# Redesigning a nanobody against a DjlA domain protein

Our target is the co-chaperone DjlA N-terminal domain-containing protein from Pseudochryseolinea flava.

Target sequence: MSIVMDLMKIFKTDTEGIRRSHVKNLVTVAMADGEVDRDEWSLLVTIAKRLGVSEDEITTIRNNPDGVQFVPPKKYEDRVQQLQDLVSVMTIDSLINLRELELCKKISLRLDILPQMVDEILERNFSRT

Starting nanobody, numbered sequentially along its chain: EVQLVESGGGLVQPGGSLRLSCAASGRTSSIIATGWFRQAPGKGRELVASISGKGGSTYYPDSVEGRFTISRDNAKRMVYLQMNSLRAEDTAVYYCAAEVRLPGGIHEGYWGQGTQVTVSS

Structure prediction before any mutation:
């Protein structure tokens, strides 16, 4: 195979790892209190579908989260987008669960994002009318 | 763009104190938050303190809470990290980092070059 095919394979593999890692983080936030409510799950599936992750794969990740490695995106803006998705799942019913908030802030630190970005995203989400 | 320059690192005995400074220049009014990360050799980066760009929201992990204090002087474009009761495990390069919101909803992170803190007898 040509070098172009090798580069495309490498790029695709990085993207898939990043996507699975993000879906794992979404599931972790959604399951913070043990069960995923219907609205949180529906939004999670919508986000995962946008990423090209099937509902079957989401279920696999939910059943074995330890099998998914944490792989952050390289670009800072993409890391912030992941955090925005997490906050959207957390706040779908317009209530803030303290356990989910704590998890979002812990994940932000793994993304090398200051936890005040979670607060900034919350303020922006609630100020949009 | 934002530029960050750290100072104040050095050698200190266990139980001692140091004050780190982070000078910001450029488009500093767009800073959402500023923080300090540290990295010891062979380890990942660890946040040790952060403060909002406006207001007084601060964050500390358990490993430094009660010993480190972050503060901000917006008029001087400075963020400070007061480190007390220093321990050998606090030895690391300390980096100032800032999170910035740019036009168009784009976010950027900026990092200083780091300042060495060594806690040793």
């Amino acid at each position: 195979m040509s070098i172009v095919m090798d580069l495309m394979k490498i790029f695709k593999t990085d993207t898939e790892g990043i996507r699975r890692s993000h879906v794992k983080n979404l599931v972790t936030v959604a399951m913070a209190d043990g069960e995923v409510d219907r609205d949180e799950w529906s939004l999670l599936v919508t986000i995962a579908k946008r990423l090209g992750v099937s509902e079957d794969e989401i279920t696999t990740i939910r059943n074995n989260p330890d099998g998914v490695q944490f792989v952050p995106p390289k670009k800072y803006e993409d890391r912030v987008q992941q955090l925005q998705d997490l906050v959207s799942v957390m706040t779908i019913d317009s209530l803030i669960n303290l356990r989910e908030l704590e998890l979002c802030k812990k994940i932000s630190l793994r993304l090398d994002i200051l936890p005040q970005m979670v607060d900034e995203i919350l303020e922006r989400n609630f100020s949009r009318t | 763009e934002v530029q960050l320059v750290e100072s104040g690192g050095g050698l200190v005995q266990p139980g001692g104190s140091l004050r780190l400074s982070c000078a910001a220049s450029g488009r500093t009014s767009s800073i959402i938050a500023t923080g300090w990360f540290r990295q010891a050799p062979g380890k990942g980066r660890e946040l040790v303190a952060s403060i909002s760009g406006k207001g007084g929201s601060t964050y500390y992990p358990d490993s430094v809470e009660g010993r480190f204090t972050i503060s901000r002087d917006n008029a001087k474009r400075m963020v400070y990290l007061q480190m007390n009761s220093l321990r050998a495990e606090d030895t690391a390069v300390y980096y100032c980092a800032a999170e910035v919101r740019l036009p168009g909803g784009i976010h950027e992170g900026y990092w200083g070059q780091g300042t060495q803190v060594t806690v040793s007898s």

Every structure and binding outcome here comes from a prediction model, and none is measured.

## S to K at position 52, Y to K at 59

Bearing these two CDR2 lysines, the binder is predicted to bind far less strongly. Originally, its S52 grazes target Q116, while Y59 rests on target L109 and P115. A charge may suit that greasy patch poorly, but the model finds no reliable pose, and we cannot separate the replacements. The starting design remains our best so far, the incumbent.

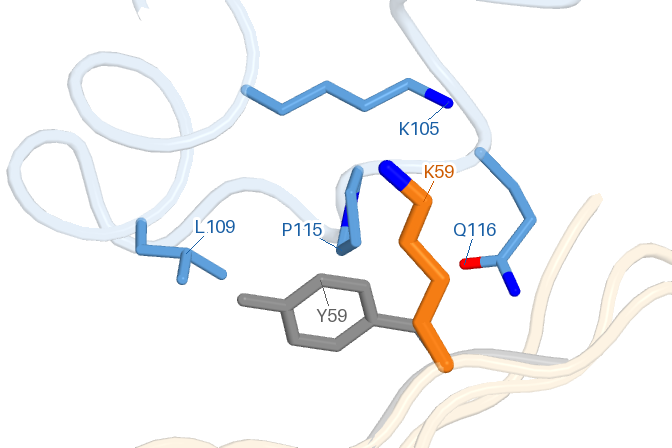
Y to K at position 59, overlaid on the incumbent's pose near target L109 and P115, with the old side chain gray, the new orange and target residues blue. Here and below, any dashes link polar atoms that lie close in one sampled model; the discussion ignores those that don't recur across predictions.

## S to Y at position 57, E to S at 108

Honestly, this pair looks like a wash in the prediction. In CDR2, Y57 keeps the backbone hydrogen bond to target Q116, packs against that residue and adds a hydrogen bond to target K105. In CDR3, position 108 still only brushes target Y76. The extra contacts bring no evident gain, so the incumbent stays.

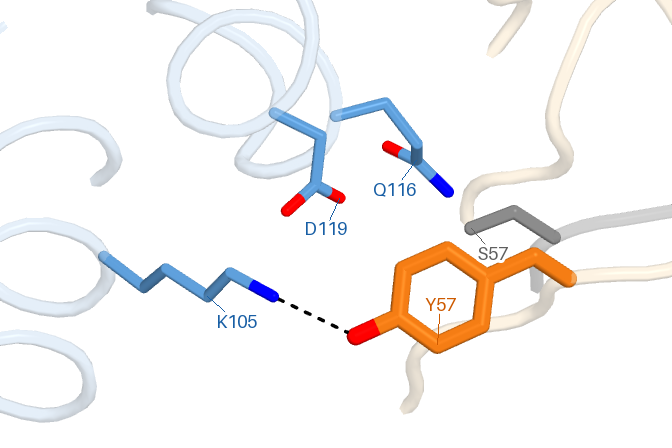
S to Y at position 57, with target K105, Q116 and D119.

## H to F at position 107, E to M at 108

Modelled with the target, this CDR3 variant is seemingly a stronger binder. Where H107 meets only target M117, F107 reaches Y76, V80, M117, E120 and R124. The larger, nonpolar ring plausibly covers these helices better. M108 stays at the fringe of target Y76, though losing its charge could also matter. We carry both replacements forward.

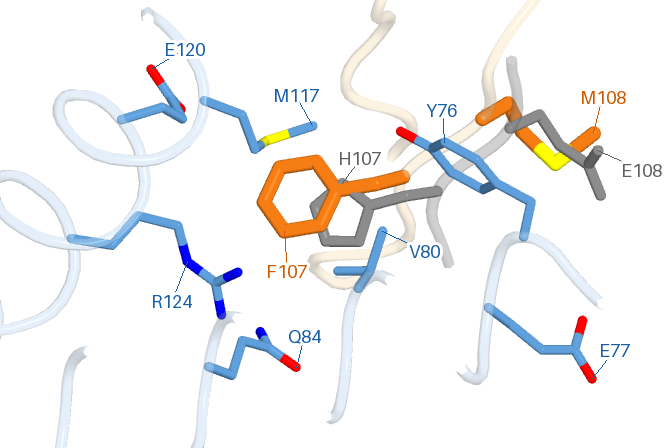
H to F at position 107 and E to M at 108, with target Y76, V80 and M117.

## A to W at position 33, Y to L at 59, E to W at 99, F to I at 107

We try these four, spanning all three loops, and predicted binding drops sharply, leaving no dependable pose. In the incumbent, A33 lies against target L114 and Q116, and E99 hydrogen-bonds to target Y76 and the L114 backbone. Tryptophans may crowd both sites, while positions 59 and 107 lose their rings. We keep none.

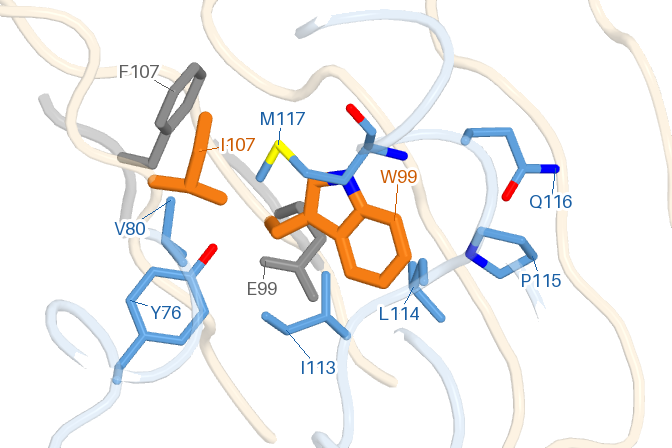
E to W at position 99 and F to I at 107, overlaid near target Y76, L114 and M117.

## K to S at position 54, E to D at 99

This pair is computed to be favorable for binding. In CDR3, D99 gives up packing against target I113 but keeps the hydrogen bonds to Y76 and the L114 backbone. Perhaps the shorter acid makes them with less flexibility to lose. Position 54, in CDR2, has no lasting contact either way, but we cannot exclude a contribution. This becomes the incumbent.

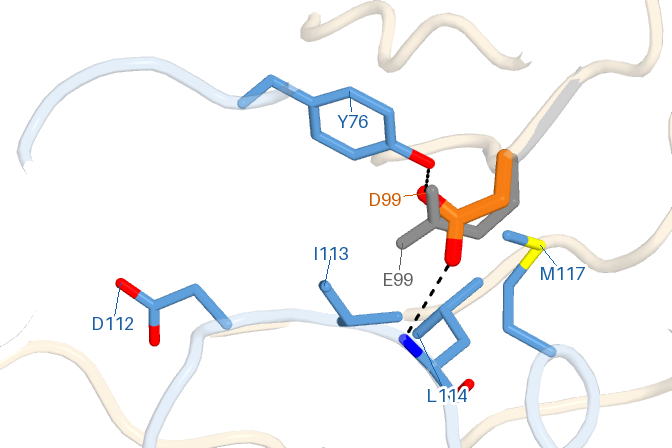
E to D at position 99, with target Y76, I113 and L114.

## T to D at position 34, S to I at 50

Following these replacements, expected binding is far worse than the incumbent's, and the pose is uncertain. Isoleucine cannot make the side-chain hydrogen bond that CDR2's S50 offers target Q116. Aspartate puts a charge where CDR1's T34 skims target L114. Either could hurt, and both are dropped.

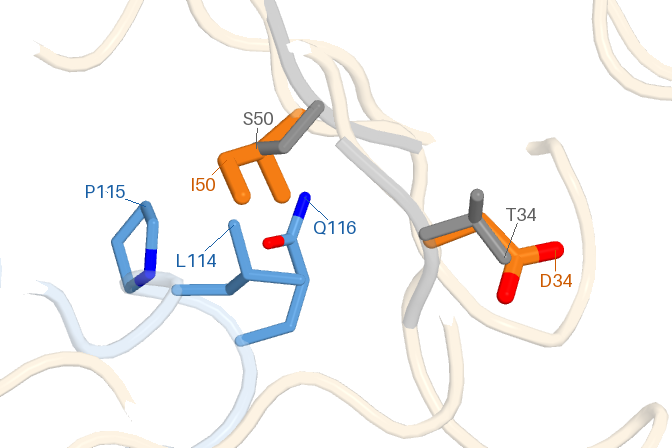
S to I at position 50 and T to D at 34, overlaid near target L114 and Q116.

## G to I at position 35, S to R at 52

With I35 in CDR1 and R52 in CDR2, the binder is predicted to hold far more weakly. The small original residues lightly touch target L114 and Q116, respectively. There may be little room for bulk, though we have no convincing complex to check. The incumbent stands.

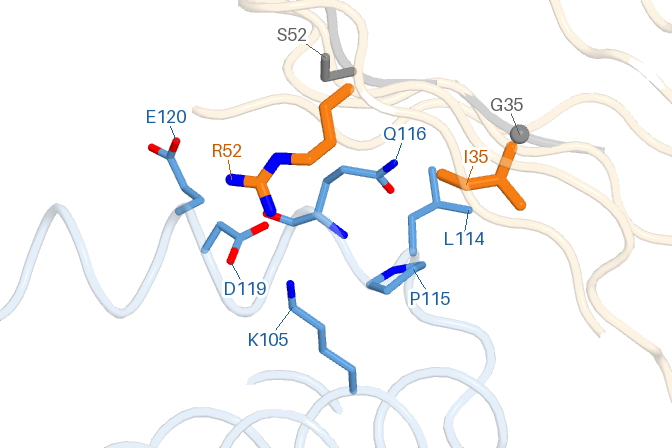
S to R at position 52 and G to I at 35, overlaid near target L114 and Q116.

## S to T at position 50, A to N at 97, G to T at 105, F to P at 107

Frankly, this design looks like a big step backward in the model. T50 keeps the hydrogen bond to target Q116, while N97 and T105 offer little contact. P107 retains target V80 and M117 but loses E120 and R124, and binder Y59 leaves target P115. Proline may both cover less surface and distort CDR3. We set this design aside.

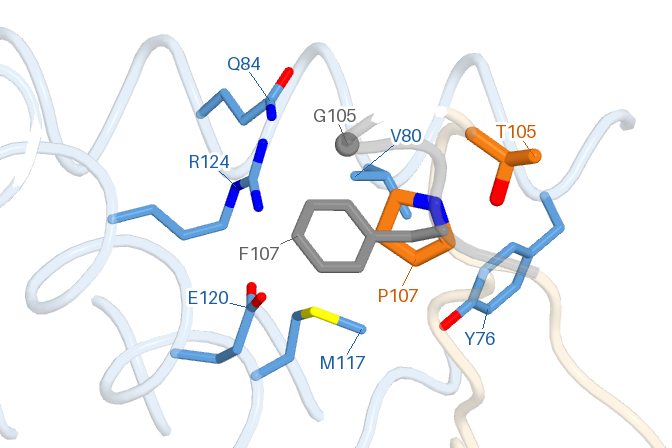
F to P at position 107 and G to T at 105, with target M117, E120 and R124.

## G to M at position 35, S to Y at 50, Y to N at 59, R to H at 101

This variant, as modelled, seems a far weaker binder and has no trustworthy pose. Positions 35 and 50 gain bulk beside target L114 and Q116, and position 59 loses its ring. Histidine, mostly neutral, is unlikely to preserve R101's salt bridge to target E120. Nothing carries forward.

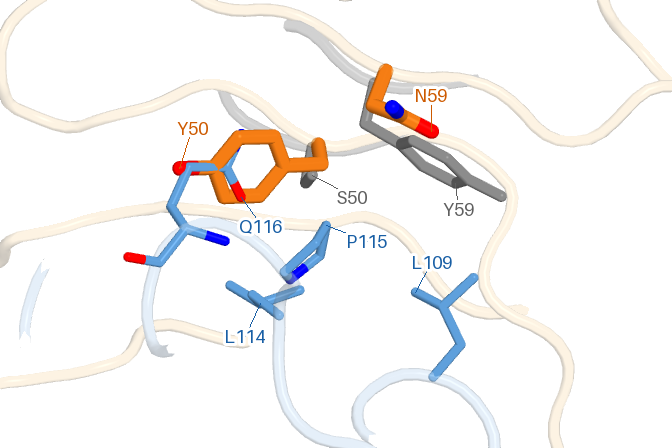
Y to N at position 59 and S to Y at 50, overlaid near target L109, P115 and Q116.

## I to W at position 32, D to I at 99

We try W32 and I99, and computed binding falls steeply, with no secure placement. In CDR1, the incumbent's I32 nestles against target M117 and E120, where tryptophan may not fit. At 99, isoleucine lacks the oxygens that bond to target Y76 and L114. We keep the incumbent.

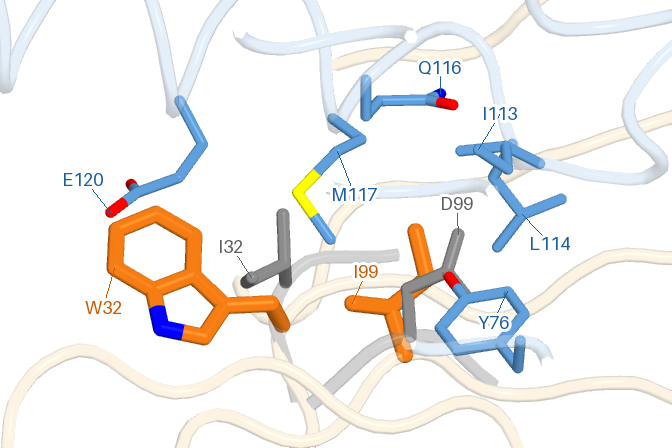
D to I at position 99 and I to W at 32, with target Y76, L114 and M117.

## I to P at position 51, F to Y at 107

Together, P51 and Y107 are predicted to be unfavorable. Y107 trades packing against target R124 for a hydrogen bond to E120. P51 gains a backbone hydrogen bond to target Q116, but binder S57 loses its own, and Y59 slips off target P115. That pattern suggests proline disturbs CDR2. The pair is discarded.

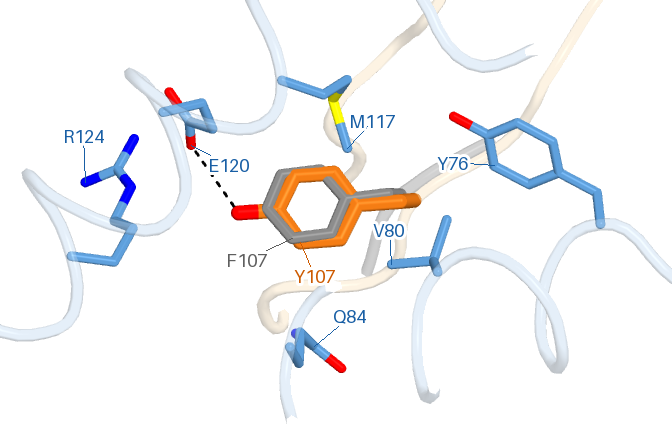
F to Y at position 107, with target V80, M117 and E120.

## I to A at position 32, S to A at 50

After these two alanine replacements, we expect much poorer binding than the incumbent's, and the model cannot settle on a pose. Alanine offers less surface to target M117 and E120 at position 32, and no hydroxyl to target Q116 at 50. Either loss could matter, and we retain neither replacement.

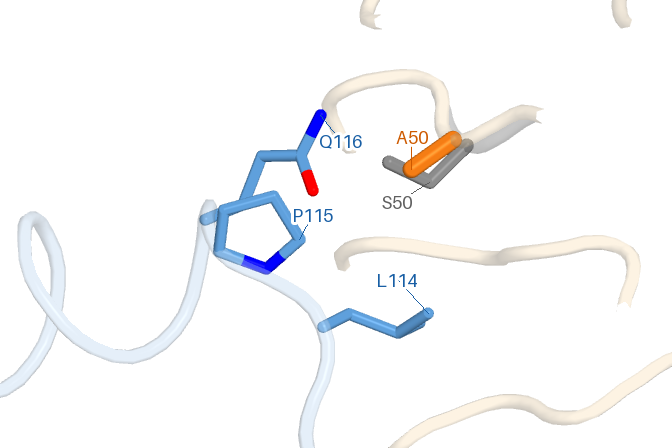
S to A at position 50, overlaid near target L114, P115 and Q116.

## R to K at position 101, F to S at 107

Carrying K101 and S107 in CDR3, the binder has lower predicted affinity. Lysine preserves the salt bridge to target E120. Serine, however, merely skims the surface that phenylalanine covers, so lost packing is the likelier cause. The incumbent holds.

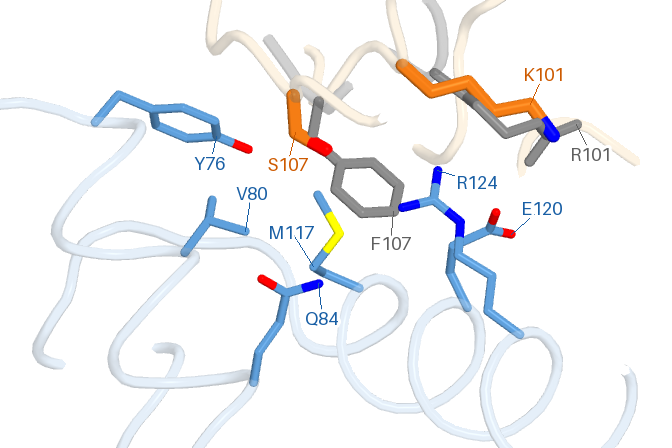
F to S at position 107 and R to K at 101, with target V80, M117 and E120.

## D to N at position 99, G to Q at 105, F to L at 107, M to Q at 108

Honestly, this CDR3 design looks like a large predicted setback. N99 keeps both hydrogen bonds, Q105 adds bonds to target R124, and Q108 stays peripheral. But N99 stops packing against target Y76, and L107 misses target E120 and R124. The new polar contacts apparently cannot compensate, so we keep the incumbent.

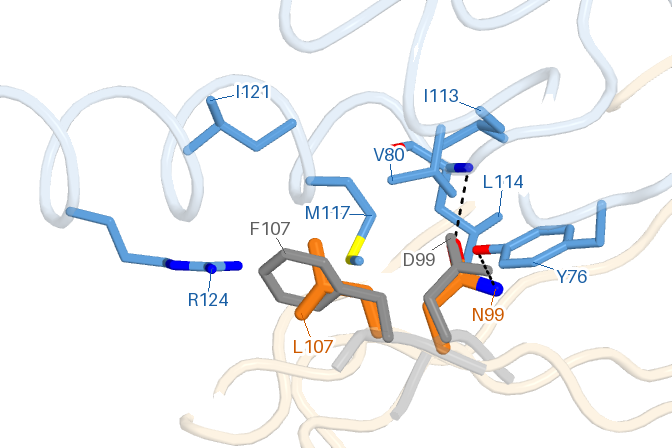
F to L at position 107 and D to N at 99, with target Y76, M117 and R124.

## S to G at position 30, S to G at 57, Y to V at 59, F to Y at 107

In its modelled complex, this variant appears to bind more strongly. Y107 again hydrogen-bonds to target E120 while covering V80 and M117. This time, position 57 keeps its bond to target Q116, which needs only backbone. V59 holds target P115 but releases L109, and position 30 still makes no stable contact. The added hydroxyl may help, but no design isolates it. All four enter the incumbent.

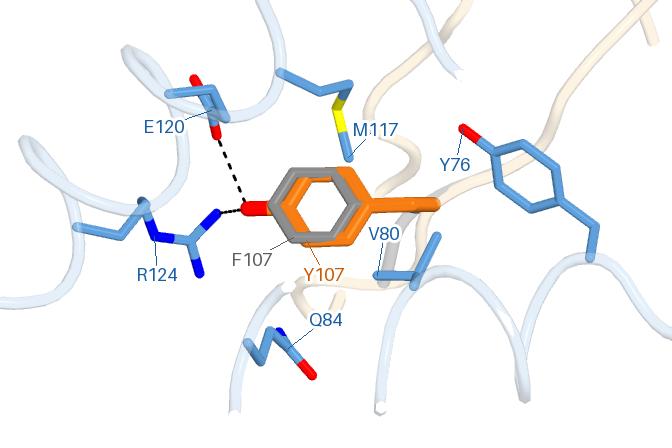
F to Y at position 107, with target V80, M117, E120 and R124.

## V to Y at position 59, Y to L at 107, M to K at 108, G to P at 109

We try these four, and binding drops, according to the model. Y59 regains target L109, and P109 leans on target Y76, which K108 only brushes. But L107 keeps just target M117, and framework W111 loses target D112. The losses seem to outweigh the gains, and the incumbent stays.

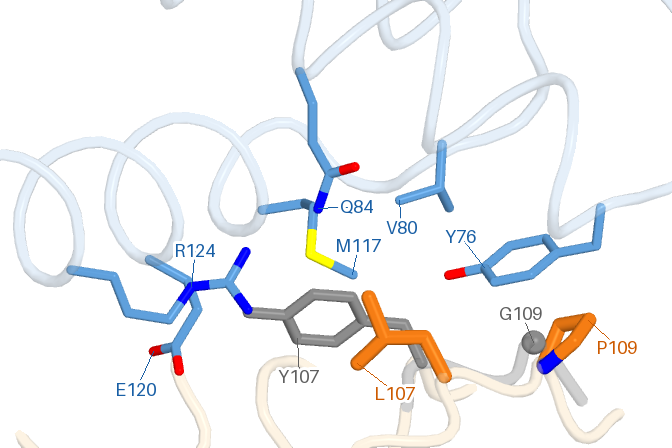
Y to L at position 107 and G to P at 109, with target Y76, M117 and E120.

## I to N at position 32, M to V at 108

The combination of N32 and V108 is unfavorable for predicted binding. Polar N32 keeps target E120 but loses M117, which probably prefers a hydrophobic neighbor. V108 remains marginal. Farther away, framework R45 loses its salt bridge to target D112, and binder D99 its packing against target Y76. Neither replacement is kept.

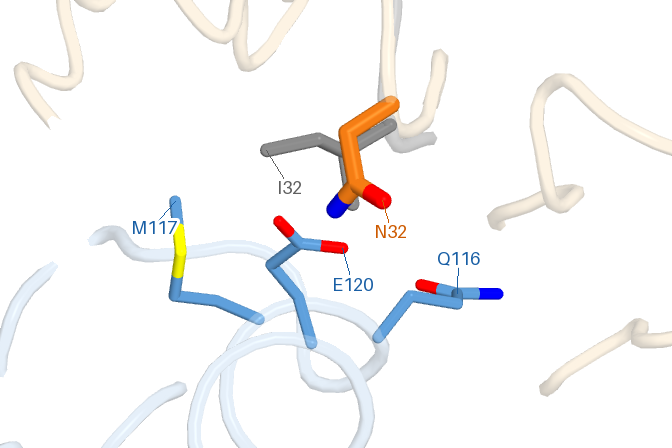
I to N at position 32, with target Q116, M117 and E120.

## The replacements carried forward

Our best design carries G30, S54, G57, V59, D99, Y107 and M108. It is predicted to bind far better than the start, with a confidently modelled interface.

Final sequence: EVQLVESGGGLVQPGGSLRLSCAASGRTSGIIATGWFRQAPGKGRELVASISGSGGGTVYPDSVEGRFTISRDNAKRMVYLQMNSLRAEDTAVYYCAADVRLPGGIYMGYWGQGTQVTVSS

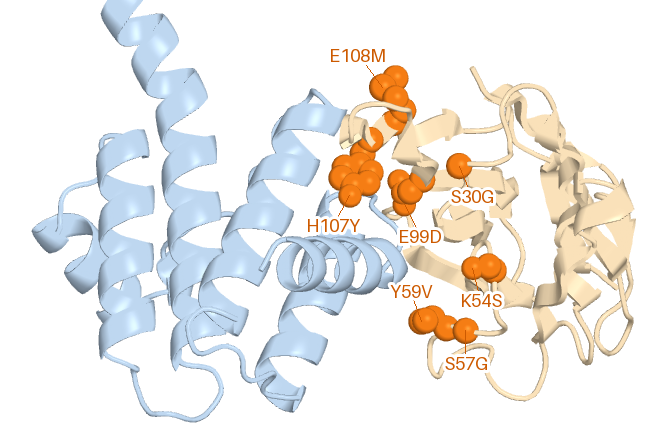
The whole final complex, with the target pale blue, the binder pale orange and side chains differing from the start as orange spheres.

So what does this target want? The predictions favor an aromatic ring at binder position 107, covering target V80, M117 and E120, and a short acid at 99, bonding to target Y76 and the L114 backbone. They favor hydrophobic I32 against target M117, and the small hydroxyl side chain of S50 beside target Q116.

Around that core, binder A33, F37, L47 and V59 cover target L109, L114 and P115, while the backbone at 57 bonds to target Q116. Binder R45 and R101 supply positive partners for target D112 and E120.

The predictions discourage bulk at binder positions 33, 35, 50 and 52, hydrophobic residues at 99, and losing the aromatic ring at 107. Because every design combines replacements, each of these preferences remains an inference.